The target is the flagellar basal-body rod protein FlgC from Gammaproteobacteria, or possibly one domain of it: MAHDIYAISMSGMAVERAKLQAASLNIANANSVASSPEGVYKVQQLSSAVNNLSFAQRIELQADQLLMQTSLVQAQFKPEHALANDQGYVYAPKINLATEMLNLNTATRAYEANVKAFNAYKSMSSKALEIGK

The starting design was a 93-residue minibinder: DNDELQKELLNLLAALYMKMLKLWKDVMNADDDDDDLEKKAEEVLDKMEKISKKVIKLFKKINDDDDDDDDDDDDSEEAKEIIKEIEAVMEVI

Computed backbone of the complex, before any changes:
């Protein structure tokens, strides 16, 4: 059992906000293209290093500090495109829109759950103080 | 054209979810049992989830290469309708 239920709930909110930000950025850039692989939008995802952070660290860090960027690139044959190279290819981030939308909804519902847990604990703590008067 | 409309739809949807987080932060910070604010926030989430499912279905239909003779006008009108739904939810927030 955690020593501080507020810290657990707030940590969860911070993590889920970061996941939501990652999904939002990936969705906004899903249709982007570049003339070279180096110019492609880098896909955002929650850093695996977050599991090693304390609750306090997760709360204090900004969402982008909890994320990592991954170069996931796919070539598309579009020779008529203004950005196509000599071989007729453009480069796009490898993003599955349906997966990112699922991630968005899942993170949102997890954020809601953490807010409700925070508020439930706050309510129980308030009632305990009233009884002890 | 359709590409610009699709980009606008996705950008607005992403912005809606970010704005919704502010609403839930208000729920967390509300004094005591603000049941009306929490109910509003839950209703917004339910609407956003339904909108998201419509977006997924639209983009799946657009990307289905079995139907090359699709009517692009119908897809464009559906995207515009979803944009209006997003904007309506944003006004509530």
């Amino acid at each position: 059992m955690a020593h501080d239920i507020y810290a657990i709930s707030m940590s969860g909110m911070a993590v889920e906000r970061a996941k939501l930000q990652a999904a939002s950025l990936n969705i906004a850039n899903a249709n982007s293209v570049a003339s070279s692989p180096e110019g492609v939008y880098k896909v955002q995802q929650l850093s695996s290093a977050v599991n090693n952070l304390s609750f306090a660290q997760r709360i204090e860090l900004q969402a982008d500090q909890l994320l990592m960027q991954t170069s996931l690139v796919q070539a598309q044959f579009k020779p008529e495109h203004a950005l196509a190279n000599d071989q007729g290819y453009v480069y796009a981030p490898k993003i599955n829109l349906a997966t990112e939308m699922l991630n968005l909804n899942t993170a949102t519902r997890a954020y809601e759950a953490n807010v409700k847990a925070f508020n439930a604990y706050k309510s129980m703590s308030s009632k305990a103080l009233e009884i002890g008067k | 054209d359709n590409d610009e409309l699709q980009k606008e739809l996705l950008n607005l949807l992403a912005a809606l979810y970010m704005k919704m987080l502010k609403l839930w932060k208000d729920v967390m910070n509300a004094d005591d049992d603000d049941d009306d604010l929490e109910k509003k926030a839950e209703e917004v989430l339910d609407k956003m989830e339904k909108i998201s499912k419509k977006v997924i279905k639209l983009f799946k239909k657009i990307n289905d290469d079995d139907d090359d003779d699709d009517d692009d006008d119908d897809d464009s009108e559906e995207a515009k309708e979803i944009i209006k739904e997003i904007e309506a939810v944003m006004e509530v927030i």

The site lay mostly on FlgC's helices, where nonpolar residues such as Leu20, Ile27, Leu97, Met101 and Val115 sat among polar and charged ones such as Asn105, Arg109, Glu112 and Lys116. The binder met this surface mainly with its first two helices. All structures and changes in binding described here were computed, and none was measured at the bench. Each mutant was made from the running best, initially the starting design, and compared with it.

The first mutant changed glutamate 38 to proline and was predicted to bind far worse. Glu38, in the binder's second helix, had only grazed the target's Lys116, and proline made no lasting contact. So small a loss hardly explains the result. More likely, proline, which lacks a backbone amide hydrogen, disturbed the helix.

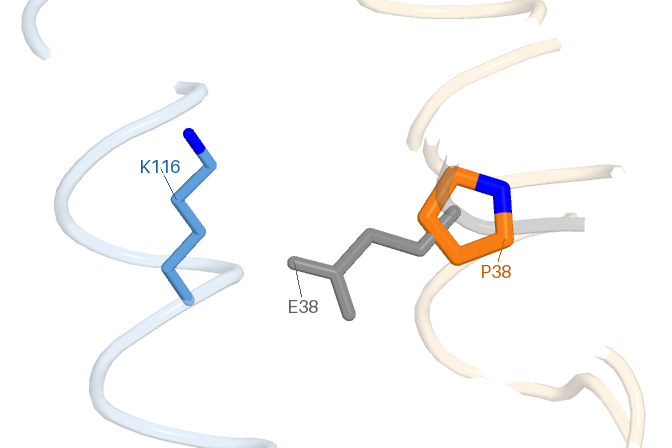
Glutamate 38 to proline beside the target's Lys116, with the old side chain in gray, the new one in orange and target residues in blue. In every panel, a dashed line is a polar contact in that particular model; the text counts only contacts that most of the models share.

Changing glutamate 42 to aspartate left predicted binding about the same. In the second helix, Glu42 had packed against the target's Lys116 and formed a salt bridge with it, while lying near the like-charged Glu112. The shorter aspartate lost the packing but kept both charge interactions, suggesting that reach mattered little here.

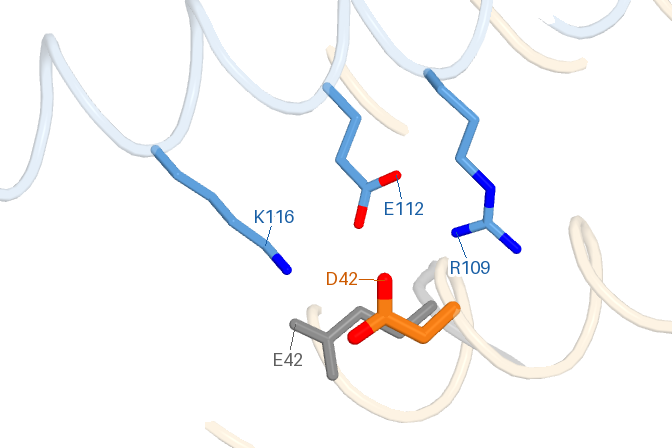
Glutamate 42 to aspartate, with the target's Arg109, Glu112 and Lys116.

The glutamine 6 to threonine mutant scored level with the running best. Both side chains, early in the first helix, merely brushed the target's Asn31, so there was little to lose.

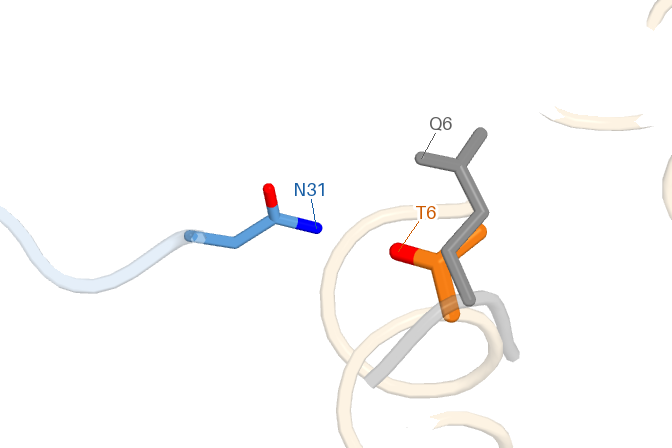
Glutamine 6 to threonine, with the target's Asn31.

Mutating leucine 45 to tryptophan was expected to enhance affinity. From the second helix, leucine had packed on the target's Thr108, Arg109 and Glu112. Tryptophan kept the first two and reached Asn105 in place of Glu112. The binder's Tyr17, Leu21 and Trp24 also gained packing, although its Asp46 lost a salt bridge to the target's Arg109. A broad, flat ring can lie against the carbon portions of polar side chains, which may be why it suited this patch. This mutant became the running best.

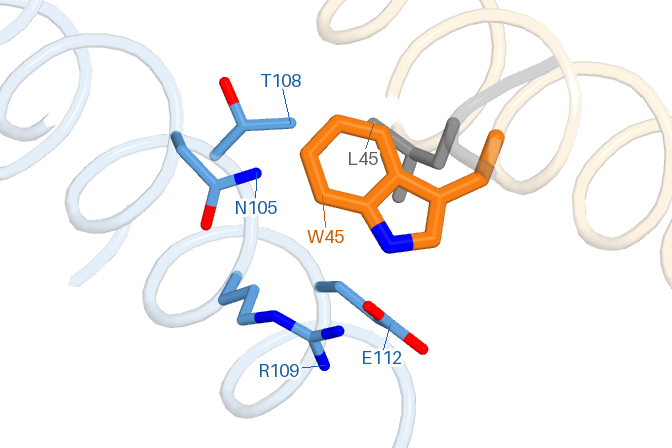
Leucine 45 to tryptophan, with the target's Asn105, Thr108, Arg109 and Glu112.

Taking the new tryptophan 45 to tyrosine made no appreciable difference to predicted binding. Tyrosine still packed on the target's Thr108 and Arg109, and it hydrogen-bonded to both the side chain and backbone of Asn105. Either aromatic ring apparently served, and Trp45 was retained.

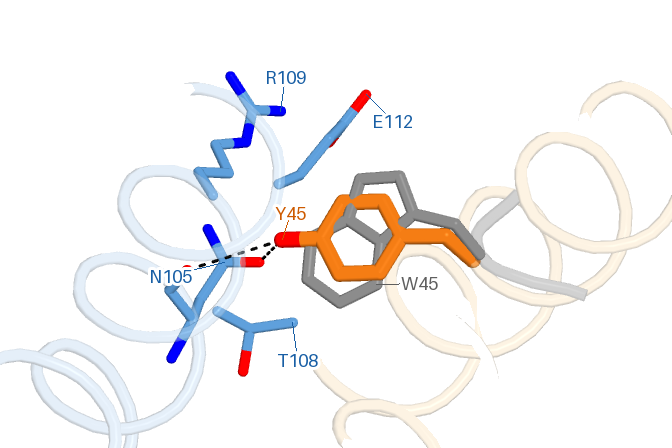
Tryptophan 45 to tyrosine, with the target's Asn105, Thr108, Arg109 and Glu112.

With leucine 10 changed to asparagine, the design was predicted to bind better. This first-helix leucine had packed on the target's Ile27 and Leu97. Asparagine gave up Leu97 but stayed against Ile27 and hydrogen-bonded to its backbone. Elsewhere, the binder's Tyr17 and Ser52 gained hydrogen bonds to the target's Asn105, while the binder's Ala14 and Met20 lost packing. Even a nonpolar residue offers polar backbone atoms, and pairing with one plausibly helped seat the helix. Asn10 joined Trp45 in the running best.

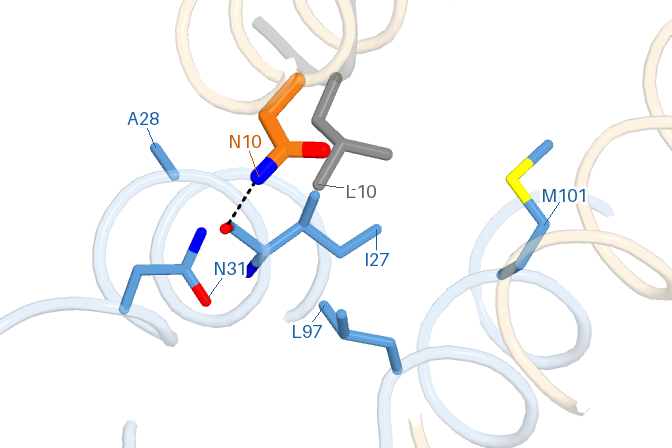
Leucine 10 to asparagine, with the target's Ile27, Ala28, Asn31, Leu97 and Met101.

The mutation of valine 27 to glutamate was expected to reduce affinity. Late in the first helix, Val27 had made a backbone hydrogen bond to the target's Asn119. Glutamate lost this bond and only skimmed Asn119 and Val115. Some contacts formed elsewhere, but the salt bridge from the binder's Glu42 to the target's Lys116 disappeared. The longer side chain may have fitted this spot poorly.

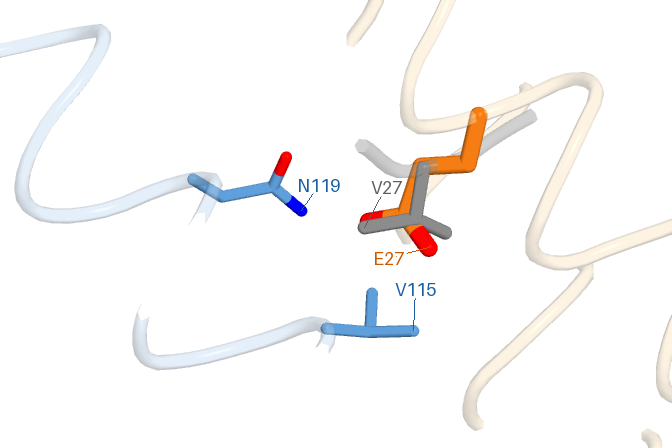
Valine 27 to glutamate, with the target's Val115 and Asn119.

Next came leucine 13 to glutamate, which scored far below the running best. Leu13, in the first helix, had rested on the target's Met101. The mutant could not be placed reliably on FlgC, so its contacts are unknown. A likely cause is the cost of stripping water from a carboxylate and pressing it against a nonpolar surface.

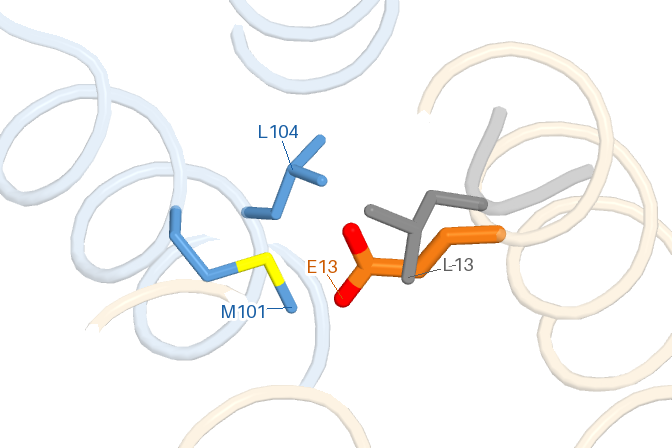
Leucine 13 to glutamate, with the mutant laid onto the earlier design's pose beside the target's Met101 and Leu104.

Predicted binding was essentially unchanged by methionine 18 to glutamine. The first-helix methionine had packed on the target's Leu20, whereas glutamine made only glancing contact with Leu20 and Ser24. That packing was apparently dispensable, and this position accepted a neutral polar group.

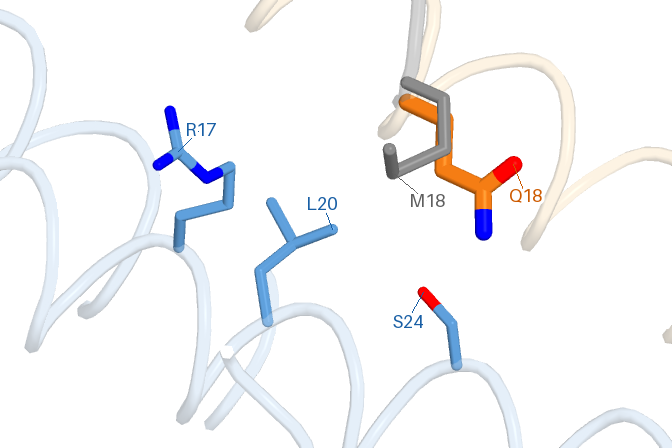
Methionine 18 to glutamine, with the target's Arg17, Leu20 and Ser24.

The glutamate 49 to glutamine mutant was predicted to bind about as well as the running best. This second-helix position traded a salt bridge with the target's Arg109 for a hydrogen bond to Asn105, and the binder's Tyr17 and Met20 regained packing on the target's Thr108. The gains may have offset the loss.

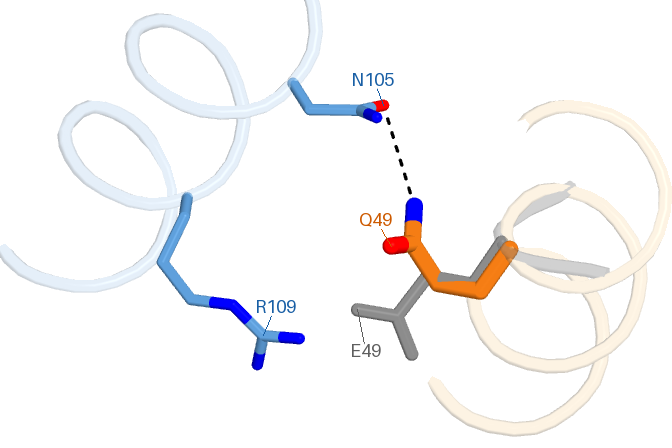
Glutamate 49 to glutamine, with the target's Asn105 and Arg109.

Switching aspartate 32 to lysine had no clear effect on expected affinity. Neither residue, in the loop after the first helix, held a persistent contact with FlgC, which probably explains why reversing the charge mattered so little.

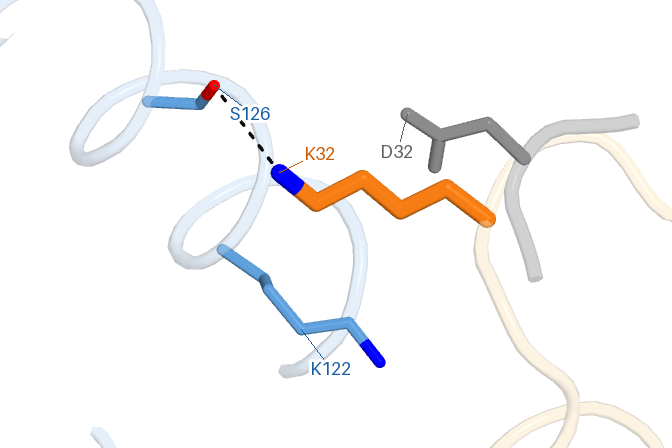
Aspartate 32 to lysine, with the target's Lys122 and Ser126.

The lysine 25 to glutamate mutant scored on a par with the running best. This first-helix lysine had just touched the target's Tyr111, and glutamate lightly touched both Tyr111 and Arg17. No salt bridge formed with the arginine, a reminder that nearby opposite charges do not always pair.

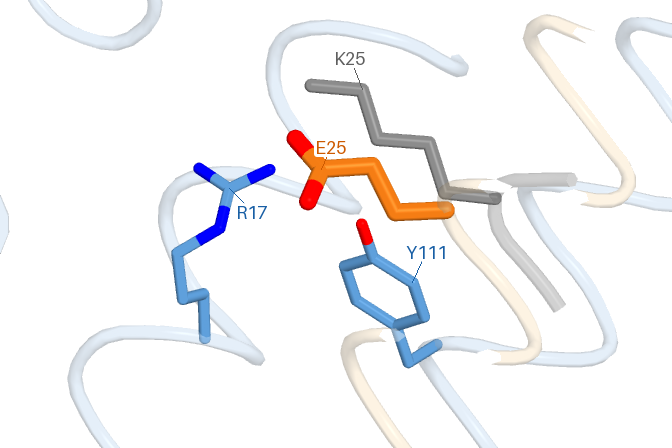
Lysine 25 to glutamate, with the target's Arg17 and Tyr111.

When leucine 21 was changed to lysine, the design was predicted to bind much worse. From the first helix, Leu21 had nestled among the target's Arg17, Leu20, Thr108 and Tyr111. Lysine kept no stable contact, the pose shifted, and the binder's Tyr17 and Met18 came away from the target's Leu20. A positive charge was probably hard to bury in this largely nonpolar setting, especially beside an arginine.

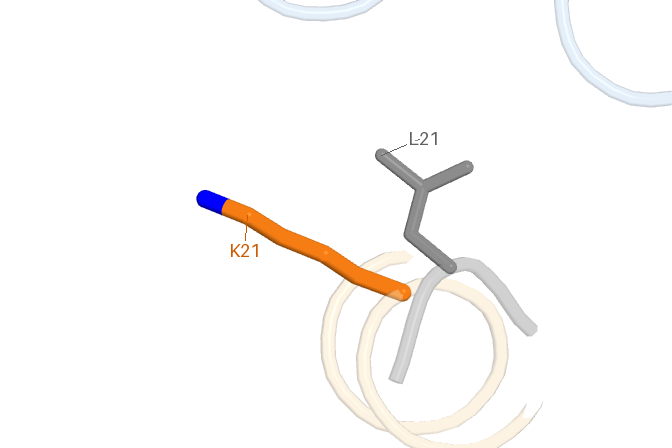
Leucine 21 to lysine, with the old binder laid onto the new pose and no target residue near enough to draw.

Mutating glutamate 38 to glutamine left the design scoring about where it had been. Like glutamate, glutamine only grazed the target's Lys116. The charge therefore seemed unnecessary, supporting the idea that proline had done its harm through the backbone.

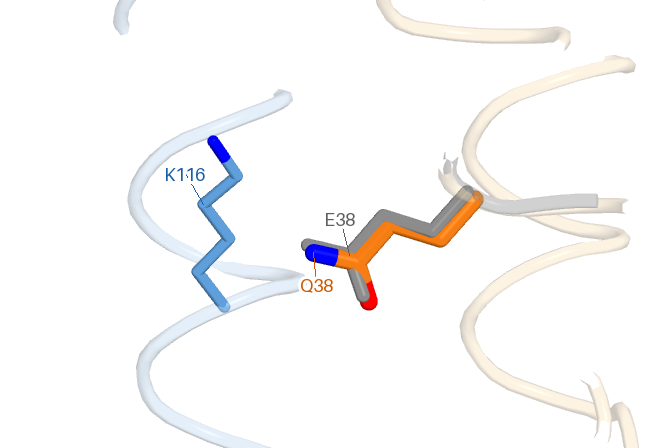
Glutamate 38 to glutamine, with the target's Lys116.

The change from asparagine 10 to tryptophan was expected to reduce affinity sharply. The ring packed on the target's Ile27, Leu97 and Met101, but the hydrogen bond to the Ile27 backbone was gone. The binder's Ser52 also lost its hydrogen bond, and its Ile56 and Phe59 lost packing on the target's Leu102 and Met101, respectively. The bulky ring may have crowded the second helix away, so more contact at one position did not mean a better interface.

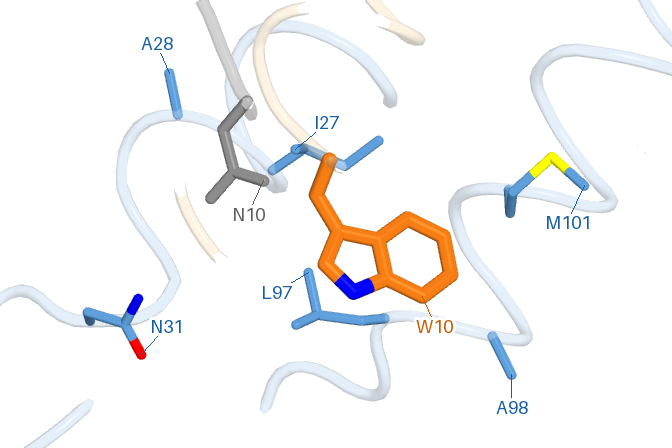
Asparagine 10 to tryptophan, with the target's Ile27, Ala28, Asn31, Leu97, Ala98 and Met101.

Alanine 30 to tyrosine brought no real change in predicted binding. Both side chains, in the loop after the first helix, lay at the fringe of the target's Lys122, and the added ring found nothing to pack against.

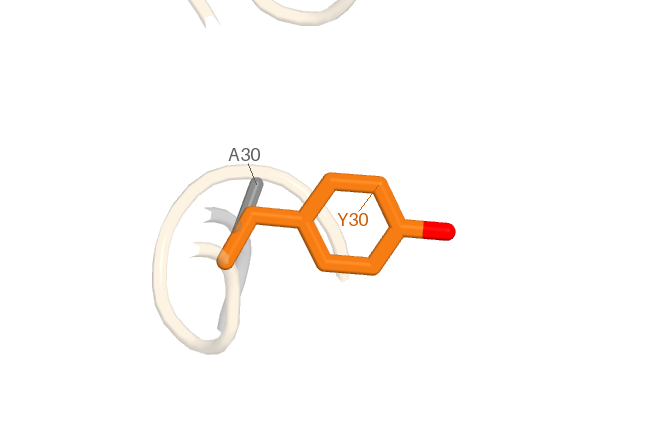
Alanine 30 to tyrosine, with no target residue near enough to draw.

The valine 27 to methionine mutant scored below the running best. It kept the backbone hydrogen bond to the target's Asn119, so the contacts do not explain the drop. Since glutamate had also fared worse, this position may prefer a short, branched side chain to a long, flexible one, whether charged or not.

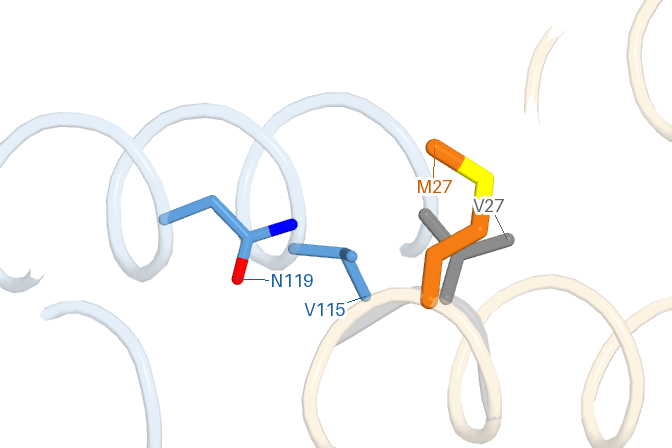
Valine 27 to methionine, with the target's Val115 and Asn119.

The best design overall carried two mutations, leucine 45 to tryptophan and leucine 10 to asparagine. It had a confidently modelled interface and was predicted to bind far better than the starting design: DNDELQKELNNLLAALYMKMLKLWKDVMNADDDDDDLEKKAEEVWDKMEKISKKVIKLFKKINDDDDDDDDDDDDSEEAKEIIKEIEAVMEVI

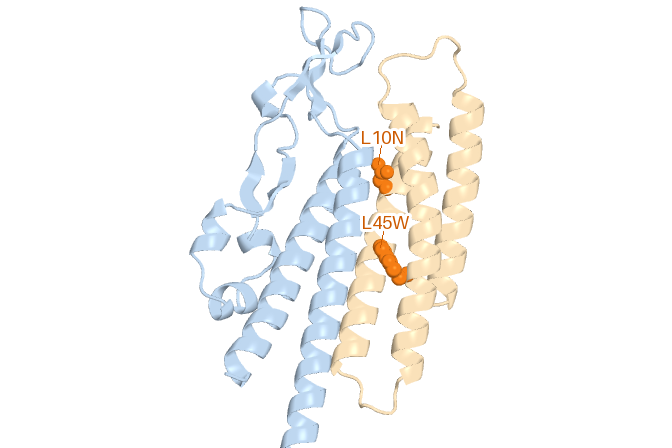
The final complex, with the target in pale blue, the binder in pale orange and the side chains that differ from the start as orange spheres.

Against FlgC, the predictions favor nonpolar side chains at binder positions 13 and 21, where leucines met the target's Met101 and its patch around Leu20 and Tyr111. They favor an aromatic ring, tryptophan or tyrosine, at binder position 45, over the target's Asn105, Thr108 and Arg109. Position 10 did best with a small amide that hydrogen-bonded to the backbone of the target's Ile27, and position 27 with compact valine. The binder's Tyr17, Trp24, Met28, Val55, Ile56 and Phe59 supplied much of the remaining packing, though none was mutated to test its importance.

The models allowed more freedom elsewhere in the binder. Either acid served at position 42, glutamine could stand in at 18, 38 and 49, and the mutations tried at 6, 25, 30 and 32 made little difference. The predictions argue against burying charge at 13 or 21, placing a bulky ring at 10, lengthening the side chain at 27, or putting proline in the helix at 38.